User: Which surface does this antibody Fv cover on its target, a DUF2470 domain-containing protein from a Gammaproteobacteria bacterium?

Target: MKKLSEDDKDGIIEHMNSDHPDAVLLYLRHYAKLPLSESGVIVDVEENEIKVKATIRNKNSGELKNAMVVIPLIRRVETIKEAEHVMVEMFLAAKKALEV

Starting Fv: VH: QVQLVQSGAEVKKPGASVKVSCKASGYTSTYKYLSWVRQAPGQGIEWMGWINLNSGDTNYAQKVQGRVTMTTDRSTSTAYMDLRSLRSDDTAVYYCARKERLYNESIGRLILMFVWGQGTTVTVSS VL: DVVMTQSPLSLPVTLGQPASISCRSSQSLLGSYGINLLNWFQQRPGQSPRRLIYKVSNRDSGVPDRFSGSGSGTDFTLKISRVEAEDVGFYYCMQSLQGPWTFGGGTKVEIK

Structure prediction before any mutation:
Amino acid sequence: MKKLSEDDKDGIIEHMNSDHPDAVLLYLRHYAKLPLSESGVIVDVEENEIKVKATIRNKNSGELKNAMVVIPLIRRVETIKEAEHVMVEMFLAAKKALEV
Amino acid sequence: QVQLVQSGAEVKKPGASVKVSCKASGYTSTYKYLSWVRQAPGQGIEWMGWINLNSGDTNYAQKVQGRVTMTTDRSTSTAYMDLRSLRSDDTAVYYCARKERLYNESIGRLILMFVWGQGTTVTVSS
Amino acid sequence: DVVMTQSPLSLPVTLGQPASISCRSSQSLLGSYGINLLNWFQQRPGQSPRRLIYKVSNRDSGVPDRFSGSGSGTDFTLKISRVEAEDVGFYYCMQSLQGPWTFGGGTKVEIK
Repeated sequence: MKKLSEDDKDGIIEHMNSDHPDAVLLYLRHYAKLPLSESGVIVDVEENEIKVKATIRNKNSGELKNAMVVIPLIRRVETIKEAEHVMVEMFLAAKKALEV
Repeated sequence: QVQLVQSGAEVKKPGASVKVSCKASGYTSTYKYLSWVRQAPGQGIEWMGWINLNSGDTNYAQKVQGRVTMTTDRSTSTAYMDLRSLRSDDTAVYYCARKERLYNESIGRLILMFVWGQGTTVTVSS
Repeated sequence: DVVMTQSPLSLPVTLGQPASISCRSSQSLLGSYGINLLNWFQQRPGQSPRRLIYKVSNRDSGVPDRFSGSGSGTDFTLKISRVEAEDVGFYYCMQSLQGPWTFGGGTKVEIK
């Protein structure tokens, strides 16, 4: 099957982390069901999932901790254009679901 | 920090082969590609090819296609470049290099690095 | 293959003065997100190269702010605002838009 190049993945990662950290946070809160997430940094992109280093507040202790979180994409992507489309779609759906 | 440590210098005769190793130490991330380049004396840098460290898939520069084999041993975190049918114009410093994705917890950021090995001098002379 | 052409090949500079290195590619380096995939490397005498600049103008970690990059499409420039003794060595541009990654011929910076 066709795959994203490593340069494509780097481009997606850098774009999302620099320009759309709000989207990454909503992915954690909505798709990963981690409502206490404070921030996230995408560290890897594959055709059907992204990996995020999340900073999450512990409900009981209040302590912040980092965790690696895998977030499935709603569809497989094989190009940057497809990845952009899917990530926008996921962002808008998460915004609507979380009423933000 | 990720370091790429290469095998030592080699002196070879025309027609022989050389196998250069490149061992990664320190943190290894999800980044999957490693490139081999070379630099002949007084010349610029020439790309030789790359290998996907996970799948073993390779892509070679046309100038060395048919004479080069790149492999990896994941158990030792070591990549190899084997160049056959050596000739005097293969005399060069050979480098392995790769991108690395390093999450730095202290600053909460992903750092995109470009890491080079120290180089391996291969001399081909009669 | 994408051909990368650097000028000048040799650049003697007075300590403390600016230096400018040009790089031209045989085709546009414009990639995704409107970003040009042009890199600059420094190779100090007896050392392996290190990356200075990526995506035209982004300094790598630990690179002093006297190094800056600019340009787009096929024409790119590396500038050193005030050359220091430690800046002596070779400088290479490299395109990473497509394989094979290709390098410019290099520019030797030296103190005159």

Model: It covers an acidic helix bearing target Glu6, Asp7, Asp10 and Glu14, a strand with Val41, Val43 and Asp44, and a helical patch around Ile80 and Glu84. All structures and outcomes here are computed predictions, untested by experiment. Numbering runs sequentially along each chain, and binder residues are marked VH or VL. The parent is the best design so far.

User: Is a variant with leucine in place of VH Glu105, alanine in place of VH Gly108 and glutamine in place of VH Leu112 an improvement?

Model: No, it is predicted to be a large step backward. In the parent, VH Glu105 forms a salt bridge with target Lys53, VH Gly108 grazes Val41, and VH Leu112 rests on Glu14. Leucine cannot keep that bridge, but the variant has no reliable placement, so the cause is unclear.

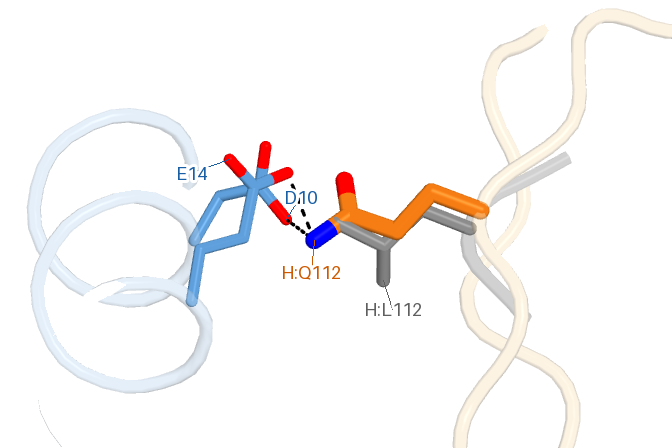
Glutamine in place of VH Leu112 near target Asp10 and Glu14, with the old side chain gray, the new one orange and target residues blue. Each close-up shows one of several predicted models, with close polar atoms joined by dashes; only those that persist from model to model count as bonds in the text.

User: Would phenylalanine in place of VH Tyr31, asparagine in place of VH Arg101 and asparagine in place of VL Lys55 destabilise the complex?

Model: Yes, severe destabilisation is predicted, with no dependable new contacts. VH Tyr31 lies against target Glu6, VH Arg101 pairs with Glu6, Asp10 and Asp44, and VL Lys55 pairs with Glu14. Removing positive charges from this acidic face probably hurts.

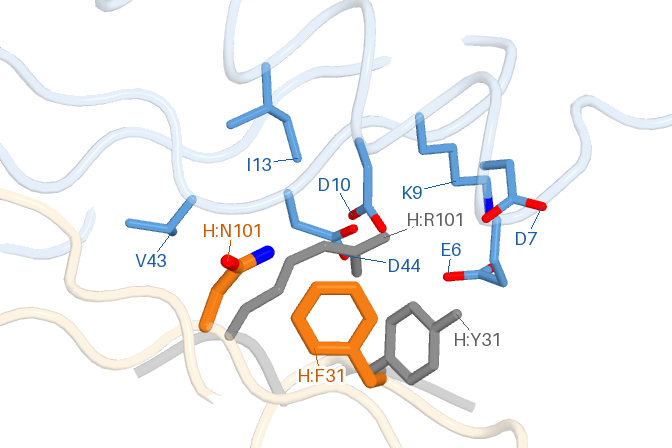
Asparagine in place of VH Arg101 and phenylalanine in place of VH Tyr31, overlaid on the parent near target Glu6, Asp10 and Asp44.

User: What is your verdict on glutamate in place of VH Tyr31, histidine in place of VH Lys99 and arginine in place of VL Tyr33?

Model: Unfavourable; predicted binding falls sharply. VH Lys99 bridges target Asp7 and Asp10, while VL Tyr33 nestles against Gly11, Ile12, His15 and Ile80. The new arrangement is uncertain, but mostly neutral histidine is a poor substitute for lysine, and glutamate may repel target Glu6.

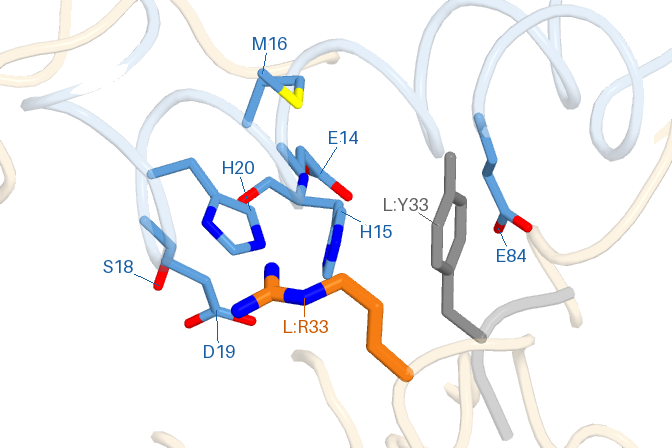
Arginine in place of VL Tyr33, overlaid on the parent near target His15 and Glu84.

User: Does histidine in place of VH Tyr103, with phenylalanine in place of VH Leu112, improve on the parent?

Model: No, it is a predicted step backward. VH Tyr103 covers target Val41, Val43 and Lys53. Smaller, more polar histidine may cover the valines poorly, or phenylalanine may crowd target Glu14; the modelled geometry is too uncertain to tell.

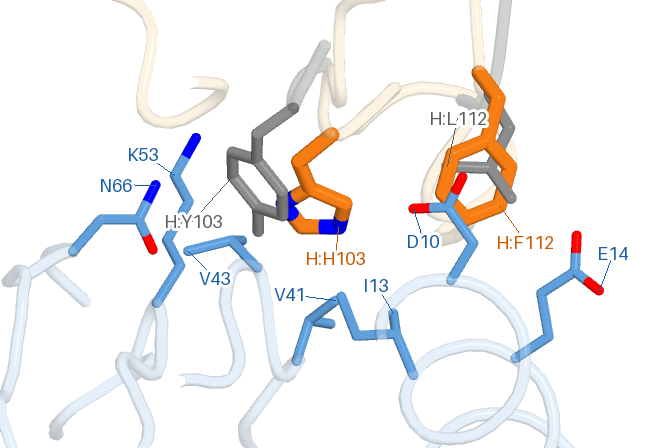
Histidine in place of VH Tyr103 and phenylalanine in place of VH Leu112, near target Glu14, Val41 and Val43.

User: Would you expect tryptophan in place of VH Leu110 and lysine in place of VL Tyr33 to destabilise the complex?

Model: Yes, it is expected to be less stable, and no clear binding mode emerges. Tryptophan may be too bulky where VH Leu110 meets target Val43, and lysine lacks the ring that VL Tyr33 lays against the helix.

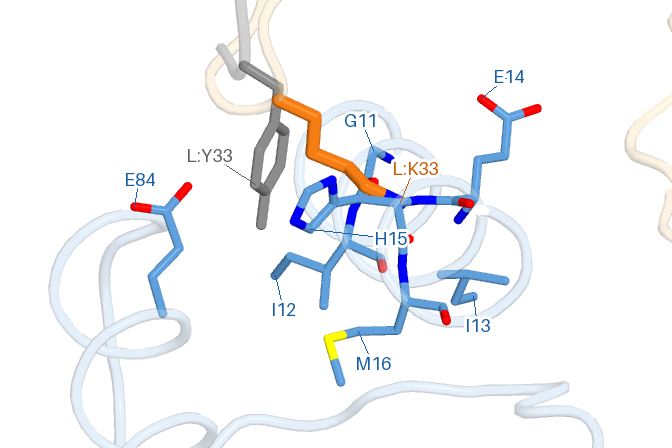
Lysine in place of VL Tyr33, overlaid on the parent near target Gly11, His15 and Glu84.

User: How do you rate asparagine in place of VH Lys32 with histidine in place of VH Leu112?

Model: Unfavourable; computed binding drops steeply. VH Lys32 sits near the like charge of target Lys9 but pairs with Glu46. Asparagine would give up the attraction along with the repulsion, while histidine alters the packing at target Glu14. Neither new residue can be placed reliably.

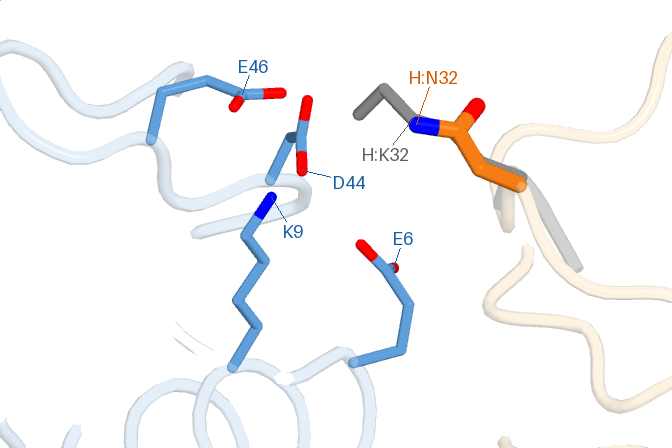
Asparagine in place of VH Lys32, overlaid on the parent near target Lys9 and Glu46.

User: Is lysine in place of VH Leu110, with glycine in place of VH Leu112, an improvement?

Model: No, the prediction is far worse. These leucines contact target Val43 and Glu14. With no trustworthy structure, the inference is that a charge beside valine and a missing side chain sacrifice useful packing.

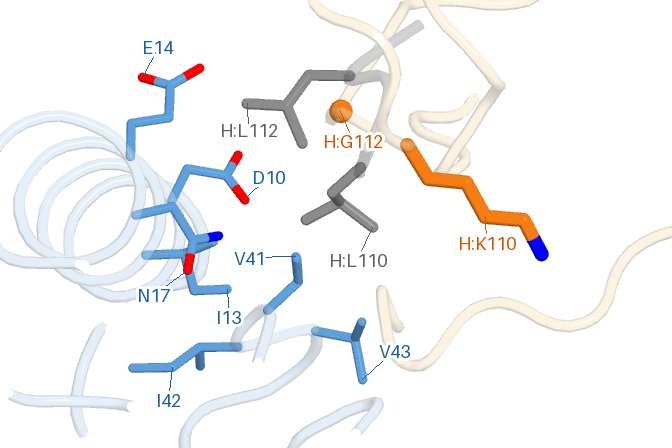
Lysine in place of VH Leu110 and glycine in place of VH Leu112, overlaid on the parent near target Glu14 and Val43.

User: Would arginine in place of VH Tyr31 and leucine in place of VH Glu105 destabilise the complex?

Model: Yes, predicted stability declines. Arginine might seem suited to target Glu6, which the tyrosine touches, but the uncertain model establishes no such pairing. Leucine also forfeits the bridge to target Lys53, so either mutation could be responsible.

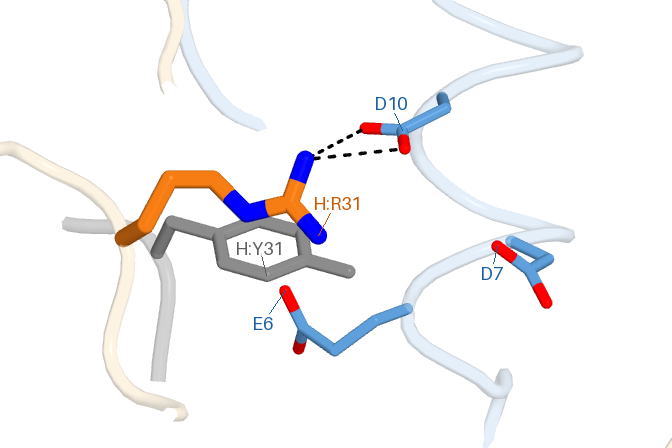
Arginine in place of VH Tyr31, near target Glu6, Asp7 and Asp10.

User: What verdict goes to tyrosine in place of VH Arg101, leucine in place of VH Glu105 and asparagine in place of VL Ser96?

Model: Unfavourable; modelled binding is far weaker, without a settled orientation. VL Ser96 only brushes target Asp7, whereas both VH mutations remove salt bridges. Leaving target Glu6, Asp10 and Asp44 without their arginine is a plausible cause.

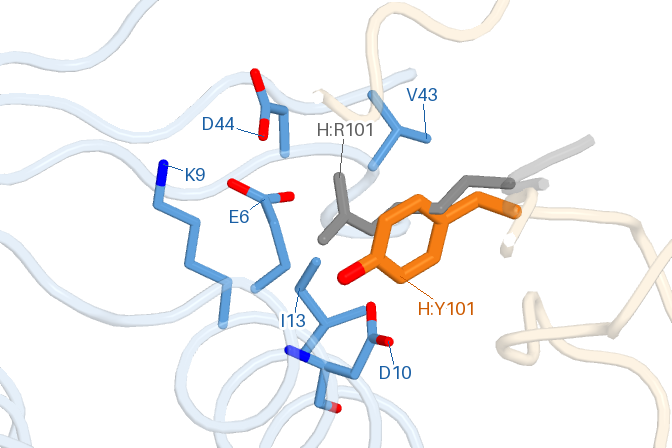
Tyrosine in place of VH Arg101, overlaid on the parent near target Glu6, Asp10 and Asp44.

User: Does valine in place of VH Tyr31, with leucine in place of VH Glu100, improve on the parent?

Model: Yes, it is a predicted improvement and becomes the parent. Valine keeps the contact with target Glu6, and VH Thr30 gains a hydrogen bond to the backbone of target Val43. Neither residue at VH position 100 touches the target steadily, though shedding negative charge near an acidic surface may help. The two effects cannot be separated.

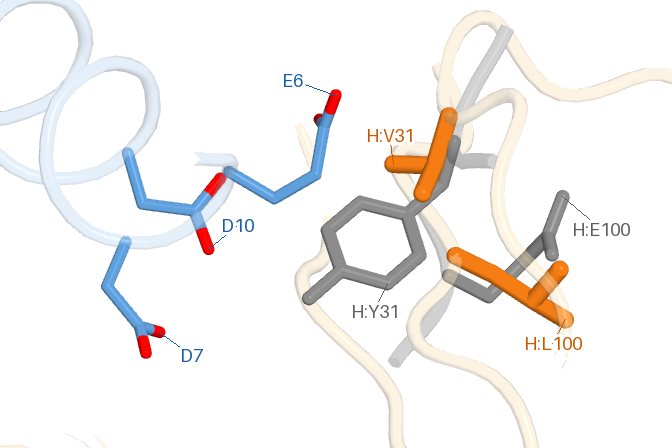
Valine in place of VH Tyr31 and leucine in place of VH Glu100, near target Glu6, Asp7 and Asp10.

User: Would leucine in place of VH Val31, isoleucine in place of VH Leu110 and arginine in place of VL Tyr33 destabilise the complex?

Model: Yes, greatly, according to the prediction, which leaves the new contacts unresolved. The VH mutations beside target Glu6 and Val43 are conservative, so suspicion falls on losing the VL ring against target Gly11, Ile12 and His15.

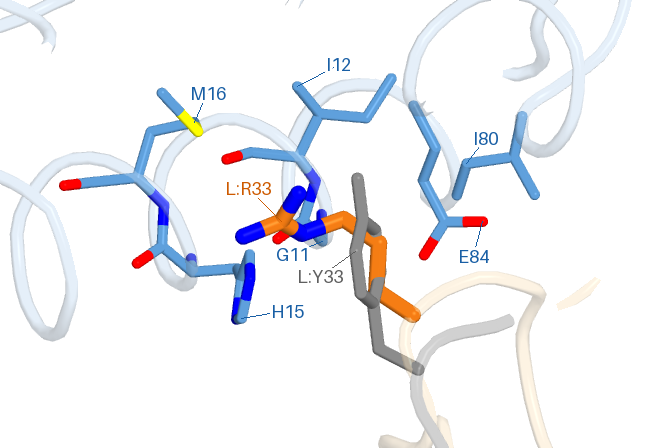
Arginine in place of VL Tyr33, overlaid on the parent near target Gly11, Ile12 and His15.

User: How do you judge asparagine in place of VH Tyr33 with leucine in place of VL Ser96?

Model: Favourable; predicted binding rises, and both mutations are kept. Asparagine still touches target Glu6, while the larger leucine packs against Asp7, which serine hardly reaches. VH Thr30 also settles against target Val43, and VH Lys32 gains a backbone hydrogen bond to Glu6. Together these suggest a closer fit.

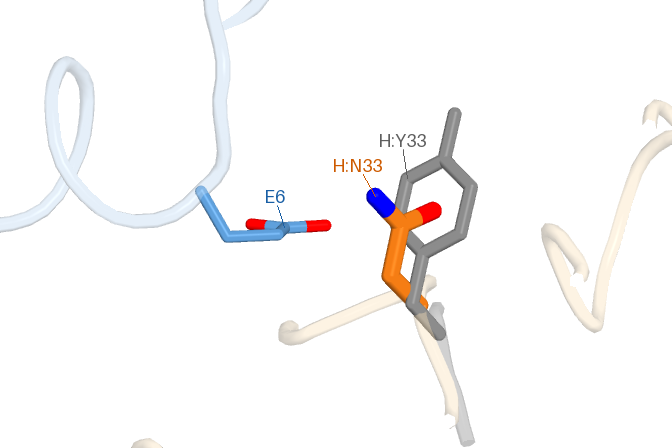
Asparagine in place of VH Tyr33, beside target Glu6.

User: Is threonine in place of VH Asn33, with glutamate in place of VH Asp57, an improvement?

Model: No, the prediction is roughly equal, so the parent stays. Threonine preserves the contact with target Glu6, and glutamate the salt bridge with target Lys3, as their similar chemistry would suggest.

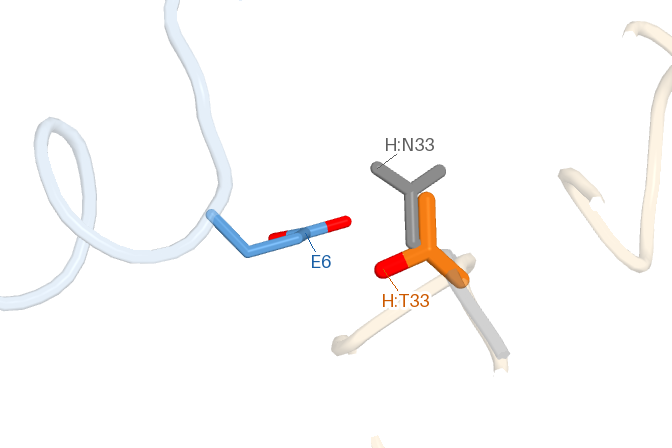
Threonine in place of VH Asn33, beside target Glu6.

User: Would glutamate in place of VH Asp57, aspartate in place of VH Gly108 and tyrosine in place of VL Ser32 destabilise the complex?

Model: No, it is predicted to be stabilised, and this variant becomes the parent. Where serine touches only target Ile80, tyrosine spans Ile80, Lys81 and Glu84, taking over the Glu84 hydrogen bond from VL Tyr33. VH Glu57 retains the bridge to target Lys3, and VH Asp108 skims Ser39 and Val41. VH Glu105 loses its bridge to target Lys53, which therefore seems dispensable. The ring's wider coverage may explain the gain, but it is not tested alone.

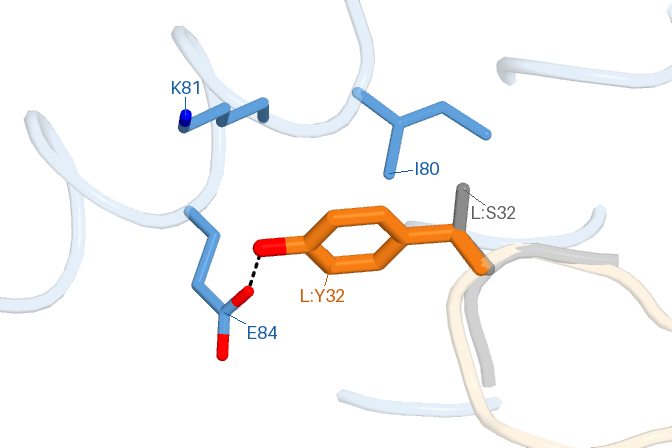
Tyrosine in place of VL Ser32, near target Ile80, Lys81 and Glu84.

User: What is the verdict on threonine in place of VH Asn33, glutamine in place of VH Lys99 and threonine in place of VH Ser106?

Model: Unfavourable; predicted binding falls a long way. Glutamine trades salt bridges with target Asp7 and Asp10 for a hydrogen bond to Asp7. VH Thr33 still touches target Glu6 but lacks the backbone hydrogen bond, and VH position 106 remains without steady contact. Since VH Thr33 is tolerated in an earlier variant, the lost charge is the likeliest cause.

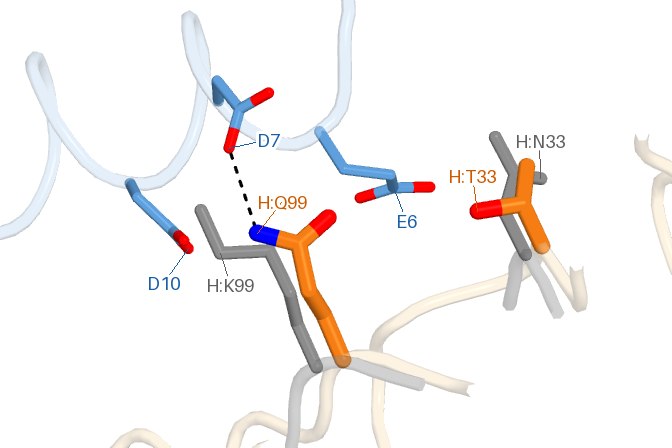
Glutamine in place of VH Lys99 and threonine in place of VH Asn33, near target Glu6, Asp7 and Asp10.

User: Does valine in place of VH Leu110, with serine in place of VL Tyr32, improve on the parent?

Model: No, it is a predicted step backward. Valine keeps target Val43 and adds Ile13, but serine holds only Ile80, releasing Lys81 and Glu84. VH Thr30 also loses target Val43, and new bonds to target Lys53 apparently do not compensate. This supports a role for VL Tyr32 without isolating it.

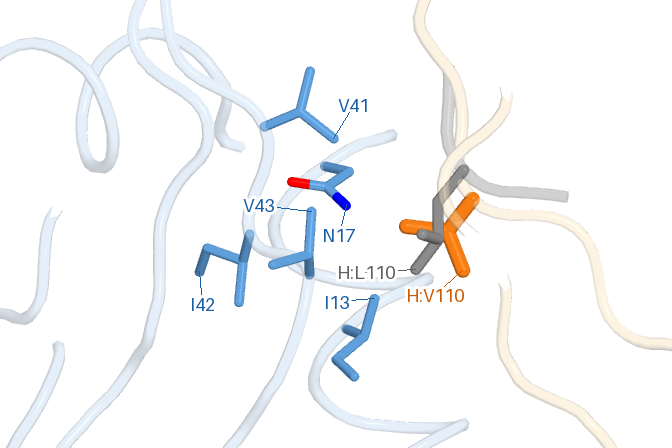
Valine in place of VH Leu110, near target Ile13 and Val43.

User: Which design is best overall?

Model: The current parent, predicted to bind far better than the starting Fv: VH: QVQLVQSGAEVKKPGASVKVSCKASGYTSTVKNLSWVRQAPGQGIEWMGWINLNSGETNYAQKVQGRVTMTTDRSTSTAYMDLRSLRSDDTAVYYCARKLRLYNESIDRLILMFVWGQGTTVTVSS VL: DVVMTQSPLSLPVTLGQPASISCRSSQSLLGYYGINLLNWFQQRPGQSPRRLIYKVSNRDSGVPDRFSGSGSGTDFTLKISRVEAEDVGFYYCMQLLQGPWTFGGGTKVEIK

It carries forward VH Val31, Asn33, Glu57, Leu100 and Asp108, plus VL Tyr32 and Leu96.

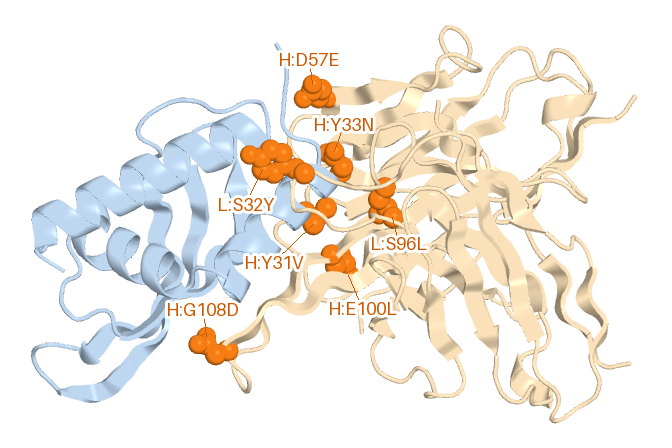
The whole final complex, with the target pale blue, the binder pale orange and side chains that differ from the start as orange spheres.

User: What does this target want from a binder?

Model: The predictions favour positive charges facing its acids: VH Lys99 at target Asp7 and Asp10, VH Arg101 at Glu6, Asp10 and Asp44, and VL Lys55 at Glu14. They favour aromatic rings around that core, with VH Tyr103 over the strand's valines and VL Tyr32 and Tyr33 across the helices. Leucine suits VH positions 110 and 112 and VL position 96, while compact side chains at VH positions 31 and 33 fit beside target Glu6.

They disfavour neutralising VH Lys99 or Arg101, putting a charge in place of VL Tyr33, and exchanging the VH interface leucines for polar, tiny or bulky residues. Because every variant combines mutations, each of these preferences remains an inference.